Substitutions in a minibinder against a DUF3303 protein

The target was a DUF3303 domain-containing protein from Chloroflexota.

Target sequence: MIFVVIGDAKPGATLEQIKANRQAYVEWERRSPYAGKYQTIARYEVVGAAPKKTFWVMQADDPAVIHGLVEFFADVWNIQAYPVVHRGIGEAV

Starting minibinder sequence: SPEEREERRRILEQAAFIVQLIVNYDYDLEELVEEEPEELDELIDKLVEWHVPEEFTPEQREEIRRKAREFVEEIARYGGIPQEVLEALLQ

A model of the two together, with the target as the first chain:
Amino acid sequence: MIFVVIGDAKPGATLEQIKANRQAYVEWERRSPYAGKYQTIARYEVVGAAPKKTFWVMQADDPAVIHGLVEFFADVWNIQAYPVVHRGIGEAV
Amino acid sequence: SPEEREERRRILEQAAFIVQLIVNYDYDLEELVEEEPEELDELIDKLVEWHVPEEFTPEQREEIRRKAREFVEEIARYGGIPQEVLEALLQ
Repeated sequence: MIFVVIGDAKPGATLEQIKANRQAYVEWERRSPYAGKYQTIARYEVVGAAPKKTFWVMQADDPAVIHGLVEFFADVWNIQAYPVVHRGIGEAV
Repeated sequence: SPEEREERRRILEQAAFIVQLIVNYDYDLEELVEEEPEELDELIDKLVEWHVPEEFTPEQREEIRRKAREFVEEIARYGGIPQEVLEALLQ
């Protein structure tokens, strides 16, 4: 199943907090059942957005992974996640 | 030989898994490779220690680290996941 995960950095989040959150993520994942259970397809960052805004496109078979990620990132990011389907250009609706 | 091909496949699968984790963590891979190579090596060392099964020999673990480093460098240079890594992850 493919998810689009939209992240808006909380007002006042600093680059240092975002970088520190990345290191904490590595260590959190070690303790979690989710390491290797999801796969990044793409990331997009909105140009010129302040606070930062990102789109993270990922694949996971178990949606519990999304819940775990949202909960982990909640200190620094406002996150919304949407299950989606891939539609090729020219595919019928 | 069949045994050598199987060992190579297992090593590549582990390296691909390590790279998957690194890509998921949203590091700036170009910055890591060019400006923070020691941090990249330390990250790979930790992930191999934590996630690669103990049954791999020290020599095999070193090869896994070396391949993971190569794949990260390829991703940073070309901006995409190498086909070898993608195929290993999808098996």

All structures and binding effects described here were predicted by computation, and none was measured in an experiment.

The first design put tyrosine in place of Gln20, a residue in the binder's first helix that hydrogen-bonded to the backbone of target Tyr38. Computed binding fell far below that of the starting sequence, which remained the baseline. The variant could not be placed on the target with confidence. A rigid aromatic ring was probably too bulky for a position so close to the target's main chain.

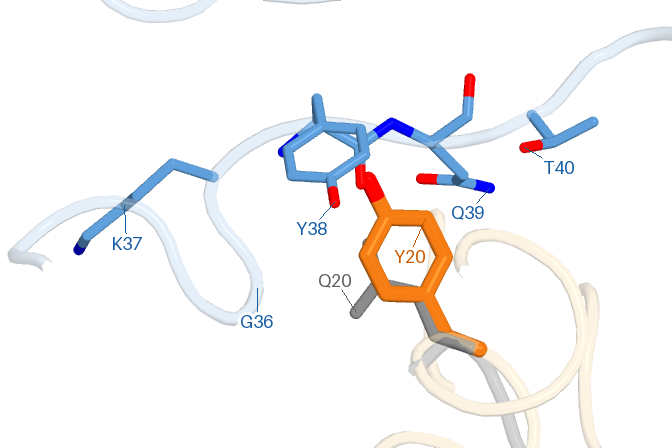
Tyrosine (orange) in place of binder Gln20 (gray), overlaid on the baseline pose, with target residues Gly36 through Thr40 in blue. The close-ups each come from a single predicted structure, whose polar contacts are dashed; the text counts only contacts that most of the models share.

Asparagine was next tried in place of Leu89, which lay in the binder's fifth helix and only grazed target Gln39. Predicted binding was essentially unchanged, and the substitution was not kept. The asparagine had no consistent partner on the target, although binder Ile81 now rested against target Thr40. The leucine's marginal contact seemed to contribute little.

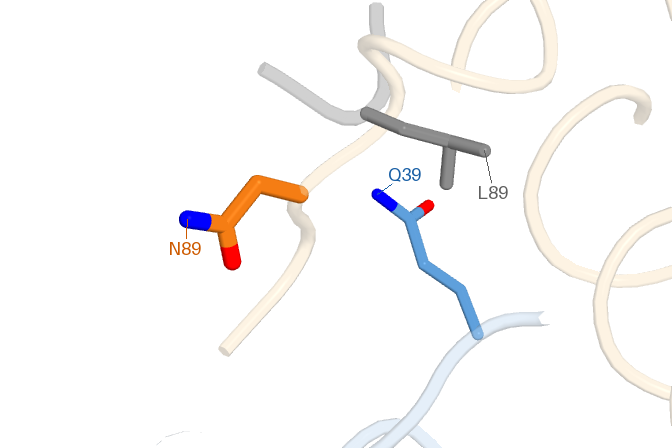
Asparagine in place of binder Leu89, shown with target Gln39.

In the binder's third helix, asparagine took the place of Trp50, which had lain against target Val26 and Arg30. This design was predicted to bind far worse and was dropped. No reliable complex emerged. An indole can cover both a valine and the hydrocarbon stretch of an arginine, and a small polar amide presumably could not supply that surface.

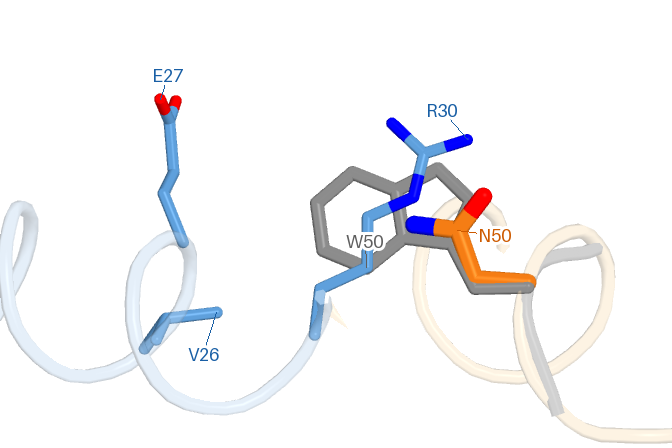
Asparagine in place of binder Trp50, overlaid on the baseline pose beside target Val26, Glu27 and Arg30.

Another design carried asparagine in place of Phe17, a first-helix residue of the binder that covered Ala35 and Gly36 in a target loop. Computed binding went down sharply, so phenylalanine stayed. The variant's position on the target was uncertain. Alanine and glycine leave the main chain accessible to a flat ring, and the loss of that nonpolar cover was the likely cost.

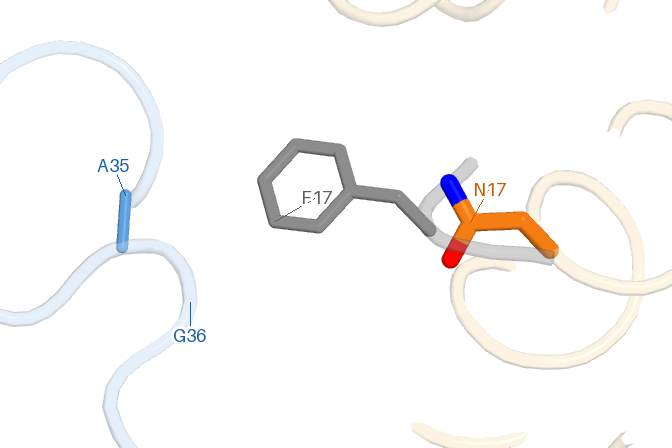
Asparagine in place of binder Phe17, with target Ala35 and Gly36.

Glycine was put in place of Asp26, in the loop after the binder's first helix. The aspartate had leaned on target Arg43 and formed a salt bridge with it, while its backbone hydrogen-bonded to target Arg22. Computed binding went up, and this design became the baseline. Gly26 kept the bond to Arg22 and gave up the contacts with Arg43. Glycine allows backbone angles that strain other residues, so a more relaxed turn may have been worth more than the salt bridge.

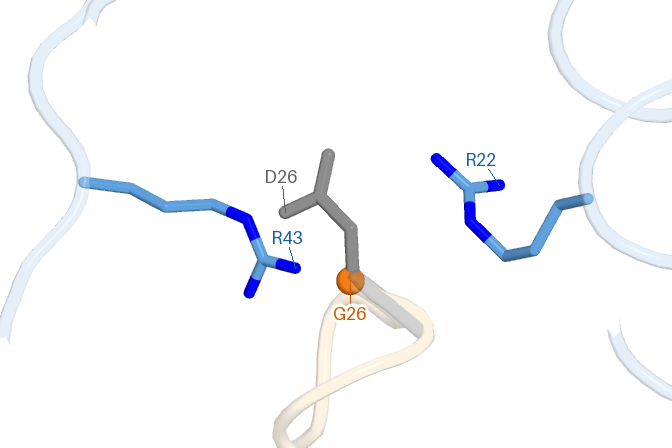
Glycine in place of binder Asp26, with target Arg22 and Arg43.

On the Gly26 baseline, aspartate went in place of binder Tyr25. This residue, at the end of the first helix, had nestled against Val26, Glu29 and the target's own Tyr25, hydrogen-bonding to target Glu29 through its side chain and to target Arg22 through its backbone. The variant was predicted to bind much worse and was set aside. It had no well-defined bound arrangement, plausibly because the ring was gone and a negative charge now faced Glu29.

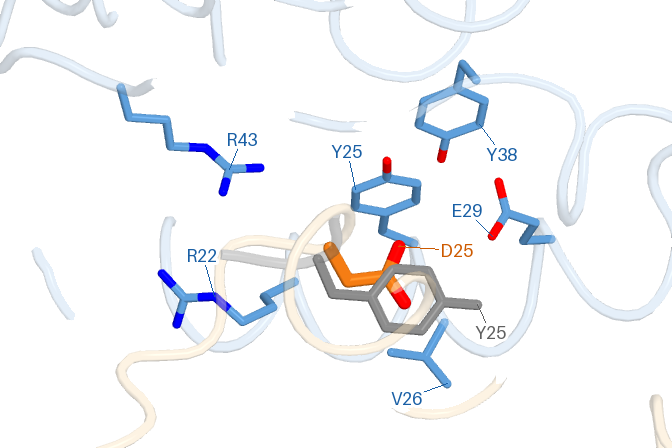
Aspartate in place of binder Tyr25, overlaid on the baseline pose near target Arg22, Tyr25, Val26 and Glu29.

The next design had arginine in place of Leu21, which touched target Ala35 from the binder's first helix. Computed binding went down, and leucine was retained. The arginine lay against target Glu29, formed a salt bridge with it and hydrogen-bonded to the backbone of target Tyr38, while binder Gln20 lost its own bond to that backbone. The new polar contacts apparently did not repay the loss of that bond and of the nonpolar fit against Ala35.

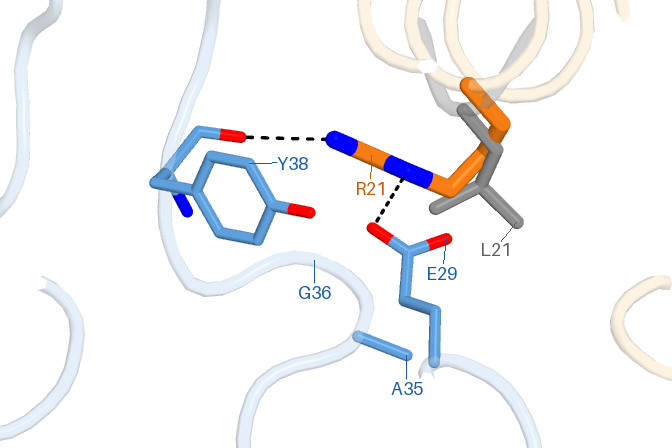
Arginine in place of binder Leu21, with target Glu29, Ala35, Gly36 and Tyr38.

Histidine was then tested in place of binder Tyr25, the residue that met target Arg22, Tyr25, Val26 and Glu29. The design was predicted to bind worse and was not adopted. Histidine still contacted target Tyr25 and Val26 and hydrogen-bonded to Glu29, but the backbone bond to Arg22 was absent. Elsewhere, the backbone of binder Asn24 gained a hydrogen bond to target Tyr25, and binder Gln20 lost contact with target Gln39. The shorter ring may have reached Glu29 only by shifting its surroundings.

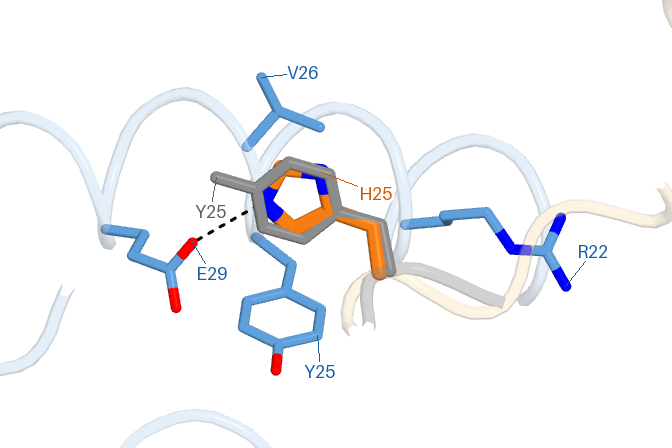
Histidine in place of binder Tyr25, with target Arg22, Tyr25, Val26 and Glu29.

Phenylalanine in place of binder Tyr25 presented the same ring without the hydroxyl that had bonded to target Glu29. Computed binding dropped steeply, and the baseline stood. No dependable placement was found. Together with the milder loss for histidine, this suggested that the position needed a hydrogen-bond donor for Glu29 as well as a ring.

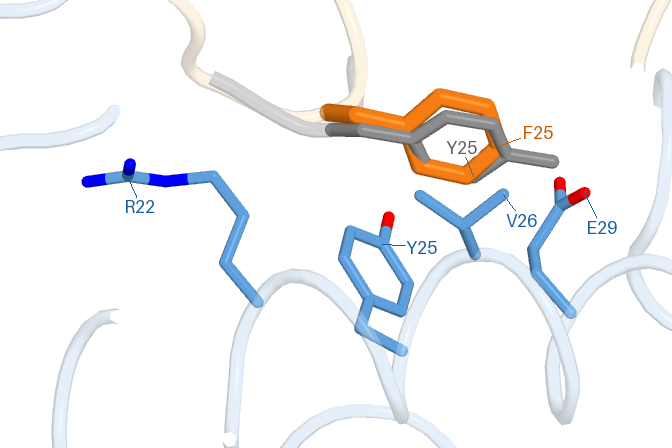
Phenylalanine in place of binder Tyr25, with target Arg22, Tyr25, Val26 and Glu29.

Glutamate was introduced in place of Tyr27, a binder loop residue that rested on target Arg22 and Val26. The prediction was for far worse binding, and tyrosine was kept. The modelled complex was too uncertain to yield contacts. Although glutamate can pair with arginine, this site more likely depended on a broad ring lying across both target side chains.

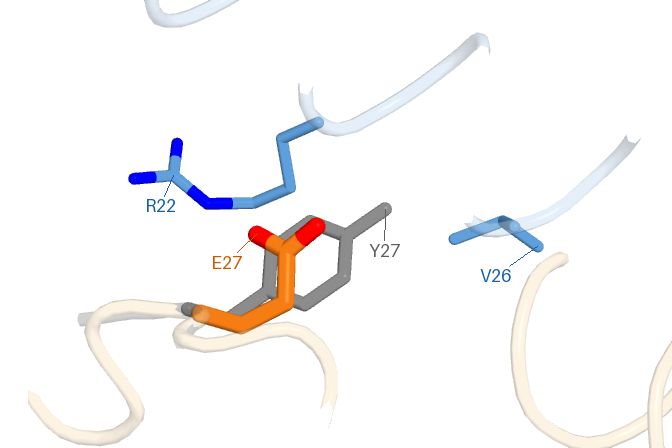
Glutamate in place of binder Tyr27, overlaid on the baseline pose beside target Arg22 and Val26.

One design combined histidine in place of binder Asn24 with arginine in place of binder Tyr25. Asn24 had touched target Tyr38 and hydrogen-bonded to the backbones of target Tyr38 and Thr40, to the Thr40 side chain and, through its own backbone, to target Arg43. The tyrosine had engaged the target helix from Arg22 to Glu29. Computed binding went far down, and neither substitution was carried forward. No credible bound structure resulted. Disruption of the asparagine's hydrogen bonds was a plausible cause, but its share could not be separated from the loss of the tyrosine.

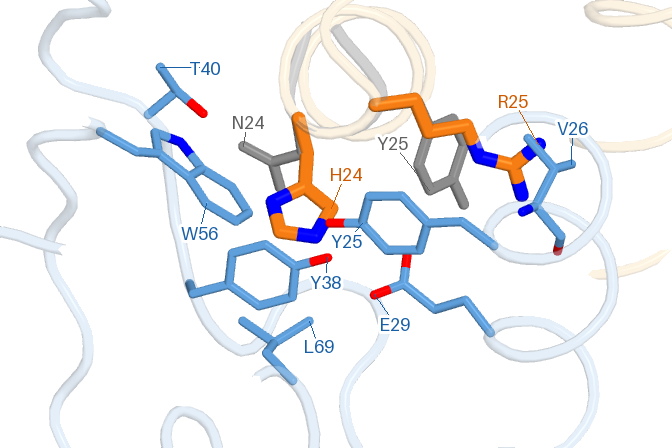
Histidine and arginine in place of binder Asn24 and Tyr25, overlaid on the baseline pose near target Tyr25, Val26, Glu29, Tyr38 and Thr40.

Glycine then stood in place of Leu47, a residue of the binder's third helix that just brushed target Val26. The variant was predicted to bind much worse and was discarded. Its placement was unresolved, and so faint a contact hardly explained the loss. The leucine may have supported neighbouring binder residues, and glycine also tends to destabilize helices.

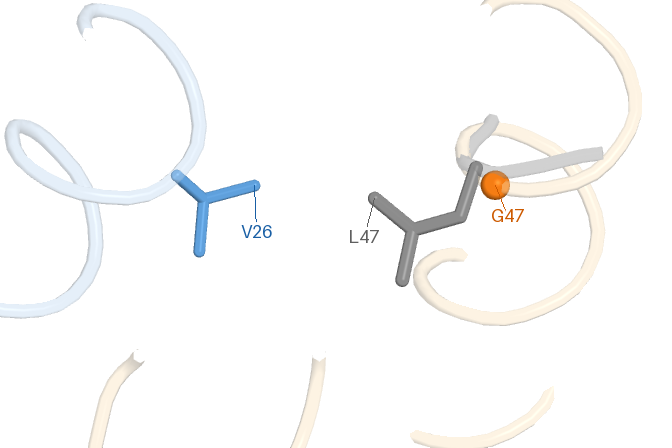
Glycine in place of binder Leu47, overlaid on the baseline pose beside target Val26.

Histidine in place of binder Tyr25 was paired with threonine in place of binder Trp50. In the baseline, the tyrosine met target Arg22, Tyr25, Val26 and Glu29, and the tryptophan lay on target Glu27 and Arg30. Computed binding fell a long way, and the pair was rejected. No trustworthy complex was obtained. Since histidine alone had cost less, removing the indole probably added to the damage.

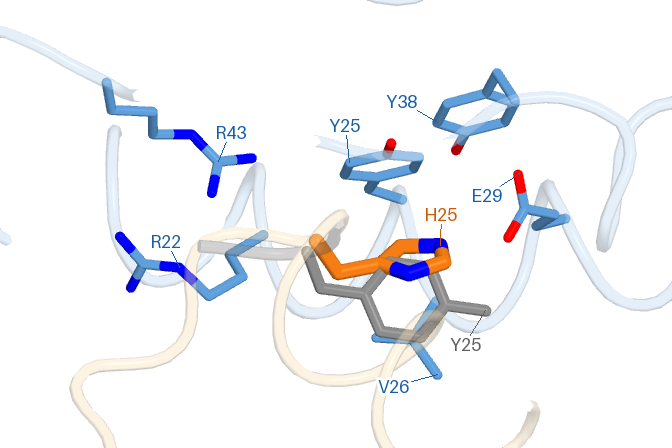
Histidine in place of binder Tyr25, from the paired design, overlaid on the baseline pose near target Arg22, Tyr25, Val26 and Glu29.

A further design used isoleucine in place of binder Leu47, at the fringe of contact with target Val26. It was predicted to bind worse, leaving the baseline as it was. Isoleucine made no persistent contact with the target, and binder Tyr25 lost its backbone hydrogen bond to target Arg22. Because the two side chains are isomers, the result suggested that leucine's particular shape helped hold nearby interface residues in position.

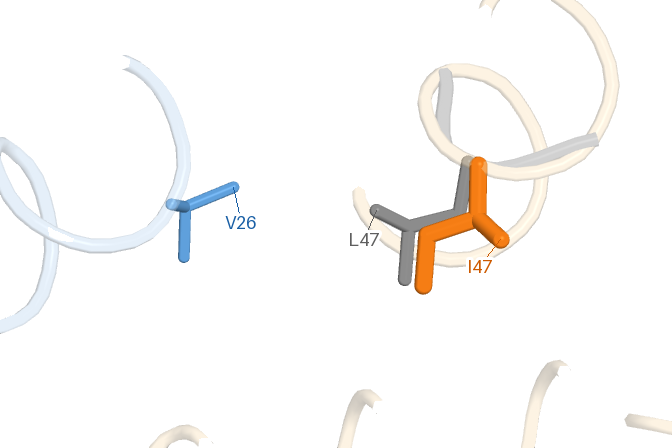
Isoleucine in place of binder Leu47, with target Val26.

Aspartate was tried in place of binder Tyr27, whose ring had covered target Arg22 and Val26. A large fall in computed binding followed, and the substitution was left behind. As with glutamate, the binder found no convincing position. Both acids probably offered too little nonpolar surface and put a charge beside the valine.

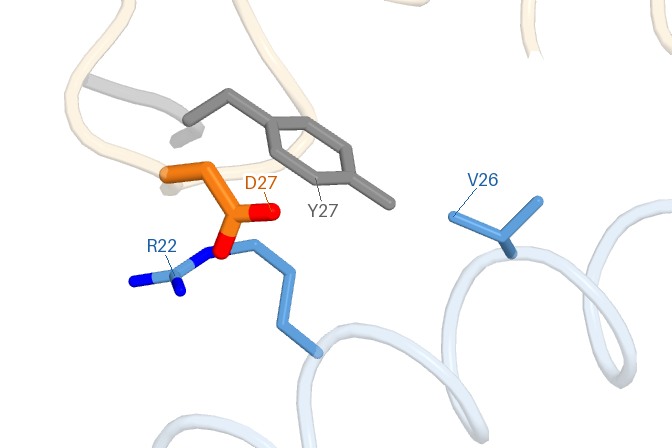
Aspartate in place of binder Tyr27, overlaid on the baseline pose beside target Arg22 and Val26.

Tyrosine was put in place of binder Leu89, the fifth-helix residue in glancing contact with target Gln39. This design was predicted to bind better, and Tyr89 joined Gly26 in the baseline. The tyrosine also only skimmed Gln39, while binder His51 gained a contact with target Arg30. The local contacts did not explain the gain, which may have been indirect.

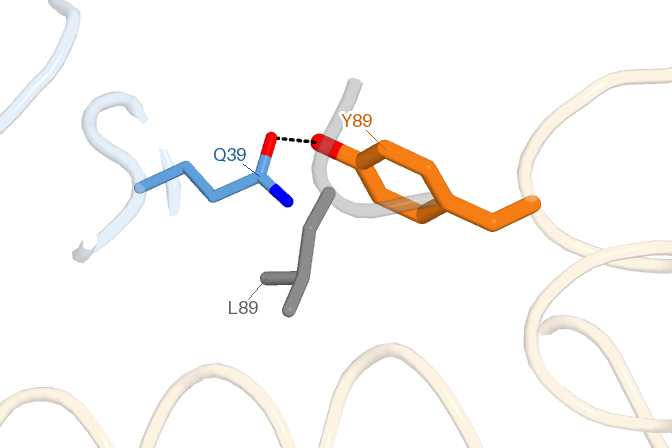
Tyrosine in place of binder Leu89 near target Gln39, with the previous binder overlaid on the new pose.

Asparagine in place of binder Gln20 was combined with tyrosine in place of binder His51. In this baseline the glutamine hydrogen-bonded to the backbones of target Gly36 and Tyr38, and the histidine, in the third helix, touched target Arg30. Computed binding went up, and both substitutions entered the baseline. Asn20 kept the bond to Tyr38 but not the one to Gly36. Tyr51 lay against target Arg30 and Ala35 and hydrogen-bonded to the Arg30 backbone, while binder Leu43 lost contact with target Val26. The tyrosine's longer reach may have helped by spanning the target's helix and loop, but neither substitution was tested alone.

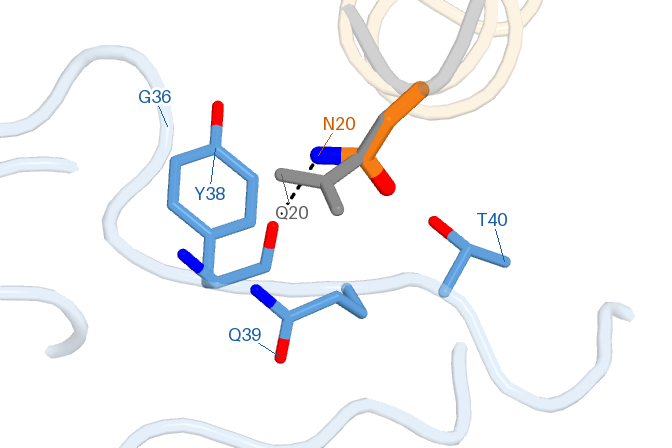
Asparagine in place of binder Gln20, with target Gly36, Tyr38, Gln39 and Thr40.

Leucine was then set in place of binder Trp50, which by now covered target Val26, Glu27 and Arg30. The design was predicted to bind far worse, so tryptophan remained. No bound arrangement could be assigned with confidence. Nonpolar character alone seemed insufficient, and the breadth of the indole was probably needed to stretch across a turn of the target helix.

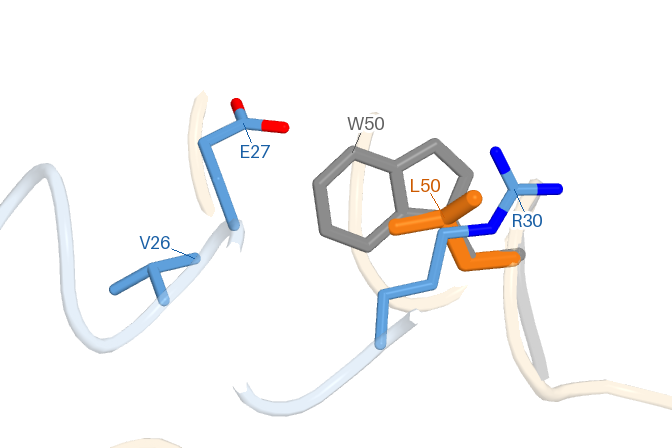
Leucine in place of binder Trp50, overlaid on the baseline pose beside target Val26, Glu27 and Arg30.

The best design overall carried asparagine in place of Gln20, glycine in place of Asp26, tyrosine in place of His51 and tyrosine in place of Leu89. It was predicted to bind far better than the starting minibinder, and its interface was modelled with confidence.

Final minibinder sequence: SPEEREERRRILEQAAFIVNLIVNYGYDLEELVEEEPEELDELIDKLVEWYVPEEFTPEQREEIRRKAREFVEEIARYGGIPQEVLEAYLQ

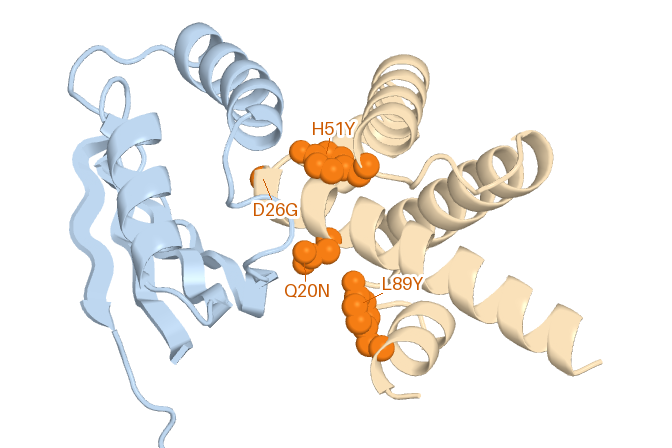
The whole final complex, with the target in pale blue, the binder in pale orange and the side chains that differ from the start as orange spheres.

The predictions favored a binder that covered the target helix from Arg22 to Arg30 with aromatic side chains. Binder position 25 did best with tyrosine, which supplied both a ring and a hydrogen-bond donor for target Glu29. Position 27 preferred tyrosine over target Arg22 and Val26, and position 50 preferred tryptophan over target Val26, Glu27 and Arg30. Binder Tyr51, favored together with Asn20, extended this cover to target Ala35. Binder Lys46 formed a salt bridge with target Glu27 in the final model, although its value was not tested.

At the target's Ala35 and Gly36, the predictions favored the nonpolar binder residues Leu21 and Phe17. Along target Tyr38 to Thr40, the best design used small amides at binder positions 20 and 24 to bond with the main chain, and binder Val23 rested on Thr40. Glycine at binder position 26, leucine at 47 and tyrosine at 89 were also preferred, despite little or no side-chain contact with the target. The changes to avoid were shrinking the interface aromatics or exchanging them for acids, removing the hydroxyl at position 25, placing a bulky ring at 20, reshaping Leu47 and trading the nonpolar contact at 21 for a salt bridge.